The target is an IS3/IS911 family transposase protein from Paenibacillus, or possibly one domain of it. The site is a mostly helical surface that includes a short loop, and the binder is an antibody Fv.

Target sequence: MTKGRKTTWQERLEIVQYCLTHNQDYRKTAEQYQASCQQVYQWVKKYQDGGQEALQDGRGRKKAEEELTDADRQKLAMKKMEAEIERLRAENALLKKLEELERRGR

Starting binder: VH: EVQLQESGPGLVKPSETLSLTCTVSGDSISRADSNWIRQPPGRALEWMGYIDNFGDTSYSLSLRSRITISRDTSKNQYSLRLSSVTAADTAMYYCALVKFGATGKLYWGQGTTVTVSS VL: DIVLTQSPSSLSASVGDRVTITCRASESISNNGNSLVHWFQQKPGKAPKLLIYLTSNLQSGVPSRFSGSGSGTDFTLTISSLQPEDFATYYCQQRYNGQATFGQGTKLEIK

Predicted starting complex, target first:
Amino acid sequence: MTKGRKTTWQERLEIVQYCLTHNQDYRKTAEQYQASCQQVYQWVKKYQDGGQEALQDGRGRKKAEEELTDADRQKLAMKKMEAEIERLRAENALLKKLEELERRGR
Amino acid sequence: EVQLQESGPGLVKPSETLSLTCTVSGDSISRADSNWIRQPPGRALEWMGYIDNFGDTSYSLSLRSRITISRDTSKNQYSLRLSSVTAADTAMYYCALVKFGATGKLYWGQGTTVTVSS
Amino acid sequence: DIVLTQSPSSLSASVGDRVTITCRASESISNNGNSLVHWFQQKPGKAPKLLIYLTSNLQSGVPSRFSGSGSGTDFTLTISSLQPEDFATYYCQQRYNGQATFGQGTKLEIK
């Protein structure tokens, strides 16, 4: 798999950009780029904590393929991402409802 | 390489629906955000919305009650419908394709003017 | 809605000058702010051209005299040595959480 073998910082930046542009939808992003949700979550977290320079640092780079073989860590990451997705869905539903009320109350 | 062409009526009557189509050649809309952006005469650019490669749409808050963006991947086209138009909707309309790659690419059409007038 | 306010609205400068245009967002997103800011150049009668993406990354084919910086709510586009072909209107744009917003534009005139 070319994507899994080649994770340049530019590719990671693109994945982060996509995710943040599309409502931090880690699952959609992972599907778009044929990556794991855990990889996407970790790259977004690095970017949010340290900017694009953090994506350039090889010391912070995870061995994503090796991480994928650890089912327990993957489960925990998935659970964390699922919880964040539910939080964001609730926020989006509230925003959509507020937008609907504004449209009606014009 | 990649070319986008807007098409549709240049004149639309008030209260009617503005309808435009963007035809894309040289690449596929299948892995892109397909955008509509407009610019009223002498004024700033205004993003209207996009449809993504999953078919999910996102619309600007100011237009979301009147706008629909759709696509036909078999024709490599996507379309804009804006209902209940007024003179304020007179603008240059651009289609724009955001292709996600190593650095991302953004392609614009040449634009088409739509005038809303009786 | 996030509003992007550019400053100045218009500007006149000489060839060789260093020019700075600012973009201020009306609010910052608590996680990562408005780091998803992009800069466009538009010449009369033409579609816009991307210059800078994600605050500070130079788009391929764009001269290195263009640079971007910023964080939180404050972002800048800098032209280090103004050239005659840089006469244009400049827009900042933020794309985040399914929305995109353009600033009102900064018209740069060469004098």

All structures and changes in binding described here come from computer prediction, with nothing measured in a lab. Binder residues are marked HC (heavy chain) or LC (light chain) and numbered sequentially along each chain; unmarked residues belong to the target.

At the start, HC Asp52 and HC Asp56 form salt bridges with the target's Lys28, while HC Phe54 rests against Lys28, Glu31 and Gln32. HC Asp33 and HC Tyr50 meet His22, and the LC CDR3 backbone hydrogen-bonds to Leu20 and Thr21. Each new design is built from, and compared with, the best so far, called the working design.

## Design 1

The replacements are HC F54W and LC G98D, and the predicted hold on the target is far looser. HC Phe54 had covered Lys28, Glu31 and Gln32, and LC Gly98 had bonded to the Thr21 backbone. Either larger side chain might crowd its site, but the variant has no reliable pose to show this. The starting binder remains the working design.

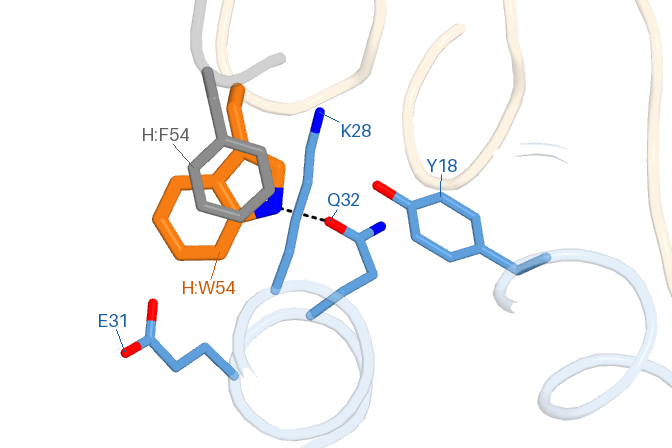
HC F54W, with the old side chain gray, the new one orange, and target Tyr18, Lys28, Glu31 and Gln32 blue. The close-ups each come from a single predicted structure, whose polar contacts are dashed; the text follows the consensus of the predictions, so the two can differ.

## Design 2

Consider HC R31Q with HC D56L. The pair is predicted to hurt binding badly, leaving no dependable placement, and is dropped. HC Arg31 has no steady contact at this stage, so suspicion falls on the leucine, which cannot reproduce the salt bridge from HC Asp56 to Lys28.

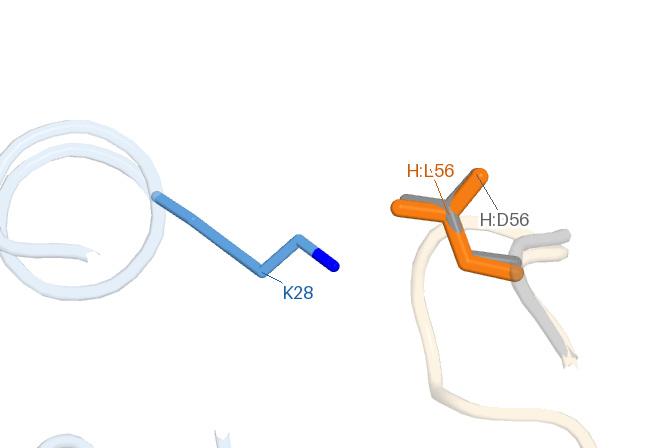
HC D56L laid onto the earlier pose, beside target Lys28.

## Design 3

Swap in HC G101W and LC L36V, and the Fv becomes a stronger predicted binder. HC Trp101 keeps the glycine's backbone hydrogen bond to Glu14 and adds packing against that residue. LC Val36 touches Gln17, whereas the leucine touched Leu20. The pose shifts, and HC Phe100 leaves Tyr18 and His22.

The broad indole ring plausibly buries surface that glycine cannot, although neither replacement is tested alone. Both enter the working design.

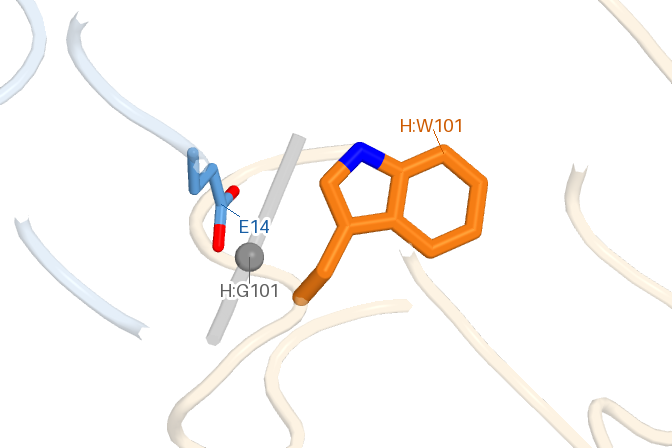
HC G101W beside target Glu14.

## Design 4

Modelling says HC R31F with HC Y50R greatly weakens the interface. In the working design, HC Arg31 now contacts Gln32 and Gln34, and HC Tyr50 both packs against and hydrogen-bonds to His22. A flexible, charged arginine may be a poor substitute for that ring, though the new pose is too uncertain to tell. Neither replacement is kept.

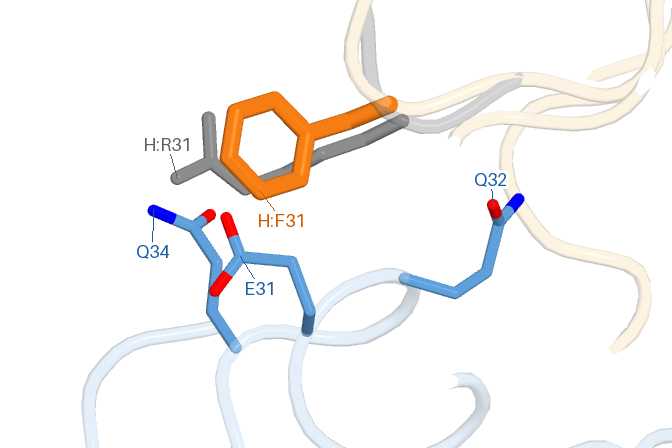
HC R31F laid onto the earlier pose, with target Glu31, Gln32 and Gln34.

## Design 5

With HC D33F and HC K99V in place, the Fv is expected to bind far worse, and no trustworthy pose emerges. Phenylalanine cannot supply the hydrogen bond from HC Asp33 to His22. HC Lys99 only grazes Glu14, Gln32 and Tyr33, but its loss may also contribute. The working design stands.

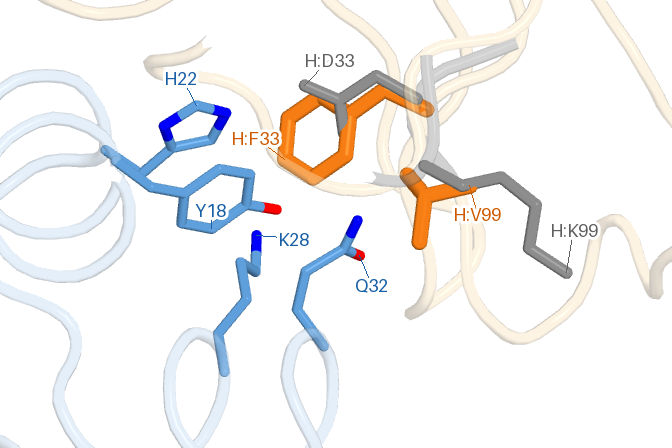
HC D33F and HC K99V laid onto the earlier pose, with target Tyr18, His22, Lys28 and Gln32.

## Design 6

The change is LC S30D plus LC G98H, and the computed grip is looser. LC position 30 makes no steady contact before or after. The binder adopts a different pose, in which LC His98 touches and hydrogen-bonds to Asn23 but lacks the glycine's backbone bond to Thr21. That exchange may be unfavorable, and the pair is set aside.

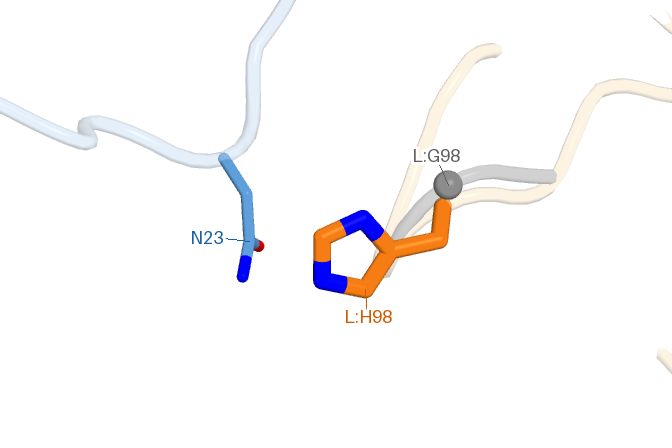
LC G98H beside target Asn23, with the old binder laid onto the new pose.

## Design 7

Take HC Y50S with HC K99L. Together they sharply reduce predicted binding and are discarded. Serine is probably too short to meet His22 as HC Tyr50 does, and leucine removes the charge of HC Lys99. Without a credible pose, neither explanation can be checked.

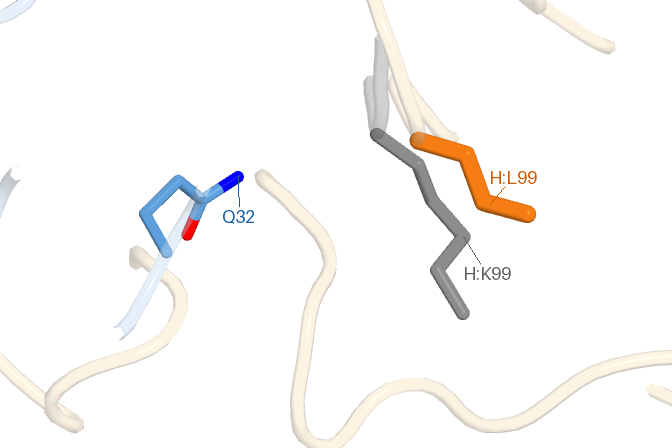
HC K99L laid onto the earlier pose, near target Gln32.

## Design 8

Put in HC D52Y and LC N97D, and the modelled binder ends up much weaker, with no settled placement. Tyrosine gives up the charge that pairs HC Asp52 with Lys28, a likely cost. LC Asn97 only brushes Thr21 and Asn23, though a new charge there could also matter. Neither is carried forward.

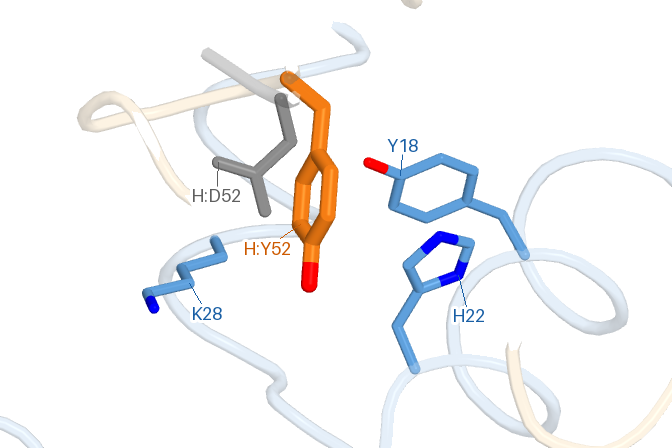
HC D52Y with target Tyr18, His22 and Lys28.

## Design 9

The prediction for HC D33V with HC F100Y is a severely weakened interface. Valine has no polar group to offer His22, and tyrosine adds a hydroxyl to a ring that had been lying against Met1, Glu11, Glu14 and Tyr33. Either could disturb the fit, but the variant cannot be placed reliably. The working design is unchanged.

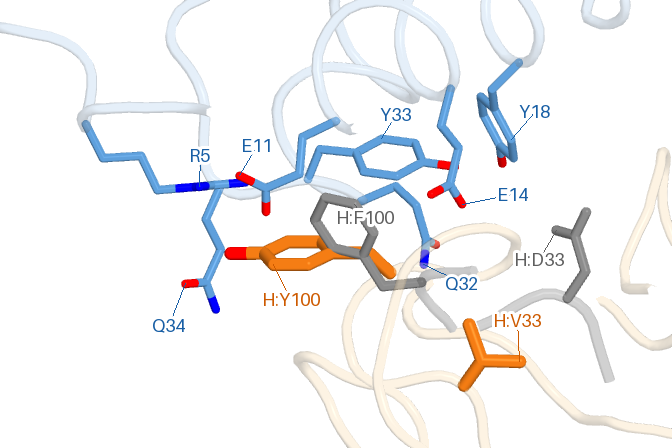
HC F100Y and HC D33V amid target residues including Glu11, Glu14, Tyr18 and Tyr33.

## Design 10

Carrying HC K99S and LC E27D, the Fv is predicted to bind much worse, so both are dropped. HC Ser99 loses the lysine's faint contacts, and LC position 27 has no steady contact in either form. The pose shifts, and HC Asn53 gains a hydrogen bond to Tyr18.

These contacts do not explain so large a loss. Every design replacing HC Lys99 fares badly, which could reflect a role in shaping its loop, but each also carries a second replacement.

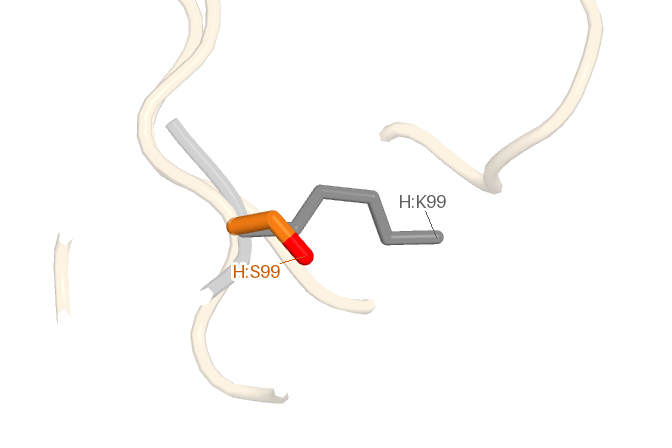
HC K99S, with the old binder laid onto the new pose and no target residue close enough to draw.

## Design 11

The replacements are LC E27Y and LC S30W, and the predicted hold is tighter. LC Trp30 settles against Leu20, where serine made no steady contact, while LC position 27 still makes none. The pose shifts, bringing LC Arg95 against Thr21.

Covering a hydrophobic leucine with an aromatic ring is a reasonable source of the gain, though removing the charge of LC Glu27 may contribute. Both replacements join the working design.

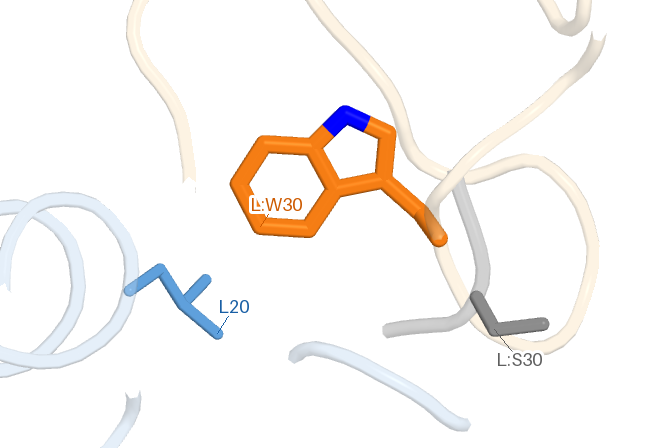
LC S30W beside target Leu20, with the old binder laid onto the new pose.

## Design 12

Now consider LC R95G with LC Y96F. This pair hurts computed binding and is not kept. LC Arg95 and LC Tyr96 had pressed against Thr21 and Leu20 respectively, and their successors only skim that patch. As the pose shifts, HC Trp101 also loses the packing it has in the working design against Gln17, Tyr18 and His22. New contacts from HC Phe100 and LC Val36 apparently do not compensate.

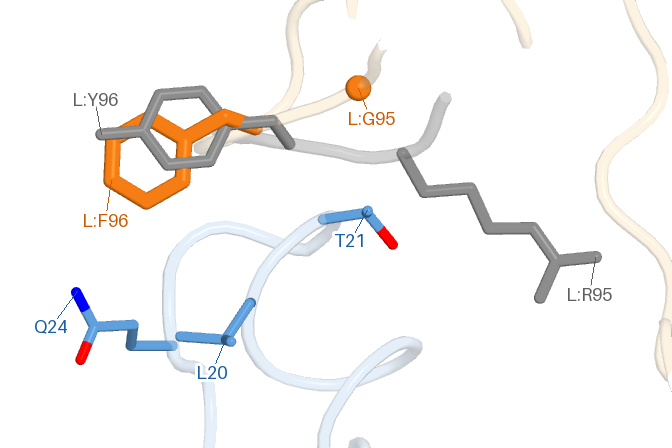
LC Y96F and LC R95G with target Leu20, Thr21 and Gln24.

## Design 13

Introduce HC A102Y and LC S60V, and the result is a weaker predicted binder. HC Tyr102 keeps the alanine's contacts with Glu14 but trades Leu13 for Gln10 and Glu11. LC position 60 stays out of steady contact. HC Trp101 comes away from Gln17, Tyr18 and His22, perhaps displaced by its bulkier neighbor. The working design stays as it is.

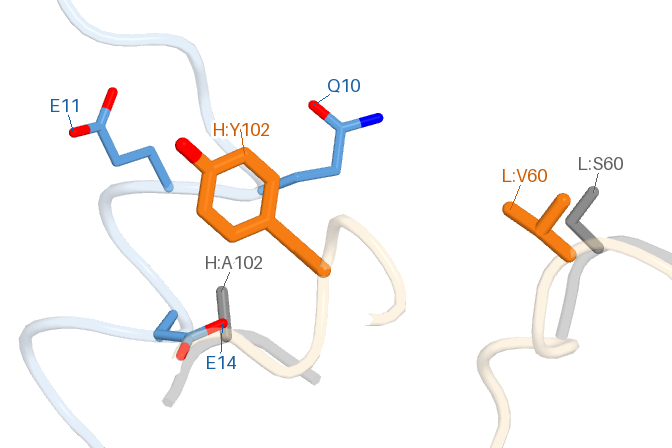
HC A102Y and LC S60V with target Gln10, Glu11 and Glu14, the old binder laid onto the new pose.

## Design 14

According to the modelling, HC R31Q with HC W101H weakens the interface greatly. HC Gln31 loses the arginine's hydrogen bonds to Gln32. HC Trp101 had spanned Glu14, Gln17, Tyr18, Thr21 and His22, whereas histidine scarcely reaches Glu14, and HC Ala102 loses Leu13 as well. The smaller ring seems unable to cover this surface, though both replacements may share the cost. Both are rejected.

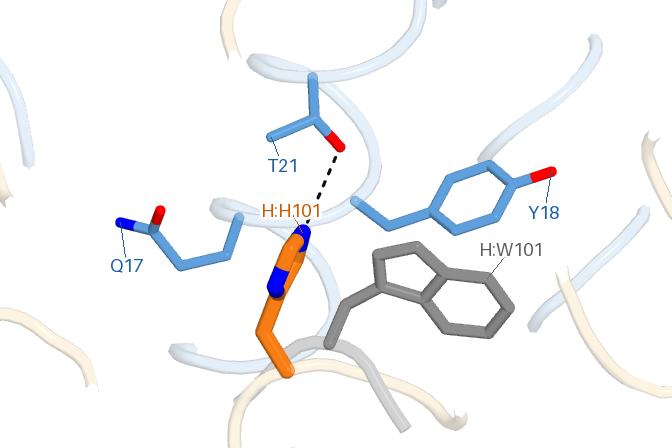
HC W101H with target Gln17, Tyr18 and Thr21, the old binder laid onto the new pose.

## Design 15

With LC N32R and LC S60R in place, binding is expected to be worse. The hydrogen bond from LC Asn32 to the Gln48 backbone disappears, and neither arginine finds a steady partner. HC Trp101 again leaves Gln17, Tyr18 and His22, suggesting that the short asparagine may help hold the overall pose. Neither arginine is retained.

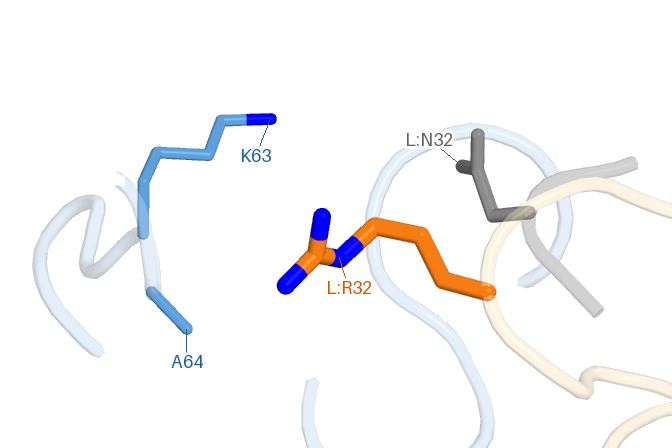
LC N32R with target Lys63 and Ala64, the old binder laid onto the new pose.

## Design 16

The change is HC D56V plus LC S60M, and the computed grip is far looser, with no convincing pose. LC Ser60 has no steady contact to lose, so the missing salt bridge from HC Asp56 to Lys28 is the likelier cause, as with leucine in design 2. The pair is discarded.

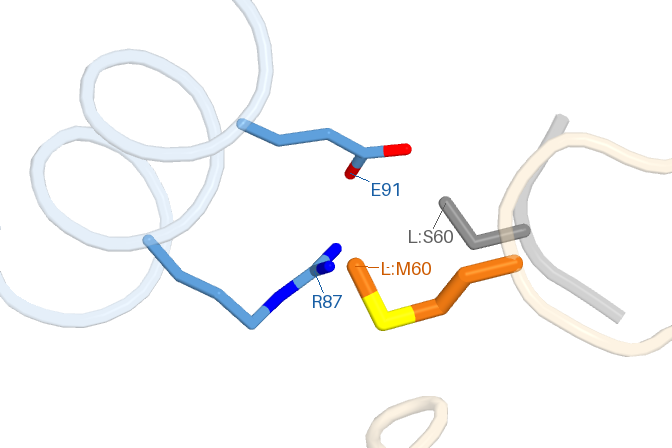
LC S60M laid onto the earlier pose, with target Arg87 and Glu91.

## Design 17

Turn to HC F54V with LC G98Y. They do heavy damage to predicted binding and are not adopted. HC Val54 keeps only a glancing touch on Lys28 and Glu31 and loses Gln32. LC Tyr98 preserves the backbone bond to Thr21 and adds packing against Asn23, which points toward the lost phenylalanine ring without proving it responsible. The shifted pose gives HC Lys99 and HC Phe100 new contacts but takes HC Trp101 off Gln17, Tyr18 and His22.

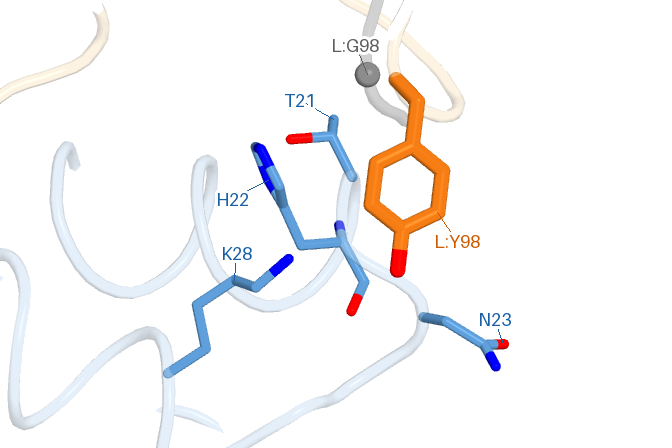
LC G98Y with target Thr21, His22, Asn23 and Lys28, the old binder laid onto the new pose.

## Design 18

Swap in HC D52S and HC A102S, and the modelled binder ends up far weaker. Serine cannot form the salt bridge from HC Asp52 to Lys28, and at HC position 102 it puts a hydroxyl where alanine met Leu13 and Glu14. The lost charge would fit design 8 too, but there is no dependable pose to confirm it. Neither replacement is kept.

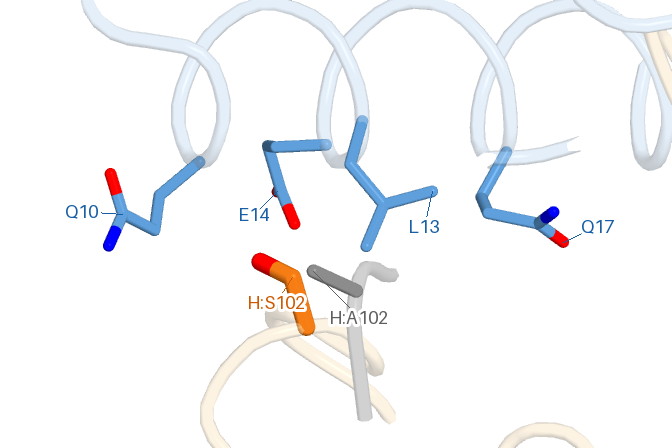
HC A102S laid onto the earlier pose, with target Gln10, Leu13, Glu14 and Gln17.

## What the predictions favor

The best binder overall is design 11, which carries HC G101W, LC E27Y, LC S30W and LC L36V. It is predicted to bind far better than the starting Fv, and its interface is modelled with confidence.

Final binder: VH: EVQLQESGPGLVKPSETLSLTCTVSGDSISRADSNWIRQPPGRALEWMGYIDNFGDTSYSLSLRSRITISRDTSKNQYSLRLSSVTAADTAMYYCALVKFWATGKLYWGQGTTVTVSS VL: DIVLTQSPSSLSASVGDRVTITCRASYSIWNNGNSVVHWFQQKPGKAPKLLIYLTSNLQSGVPSRFSGSGSGTDFTLTISSLQPEDFATYYCQQRYNGQATFGQGTKLEIK

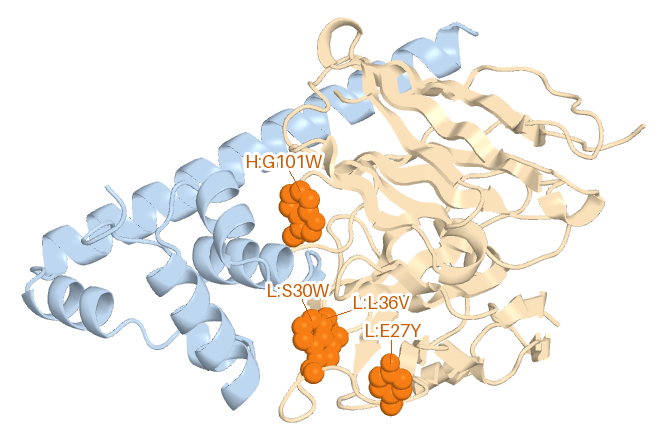
The final complex, with the target pale blue, the binder pale orange and side chains that differ from the start as orange spheres.

Because replacements come in pairs, preferences at single positions are inferences. The predictions favor large aromatic rings over the target's helices: HC Trp101 across the stretch from Glu14 to His22, LC Trp30 on Leu20, and HC Phe54 over Lys28, Glu31 and Gln32. They also favor aspartates at HC positions 52 and 56 for Lys28, and HC Asp33 with HC Tyr50 for His22.

Around these anchors, compact residues appear to suit close hydrogen bonding: HC Ala102 at Glu14, LC Gly98 at Thr21 and LC Asn32 at Gln48. HC Arg31 bonds to Gln32, while LC Arg95 and LC Tyr96 complete the cover of Thr21 and Leu20.

The predictions argue against neutralizing the interface aspartates, shrinking the aromatic anchors, enlarging HC Ala102 or LC Gly98, and treating HC Lys99 as dispensable because it touches so little. They also disfavor new contacts that come at the price of drawing HC Trp101 away from Gln17, Tyr18 and His22.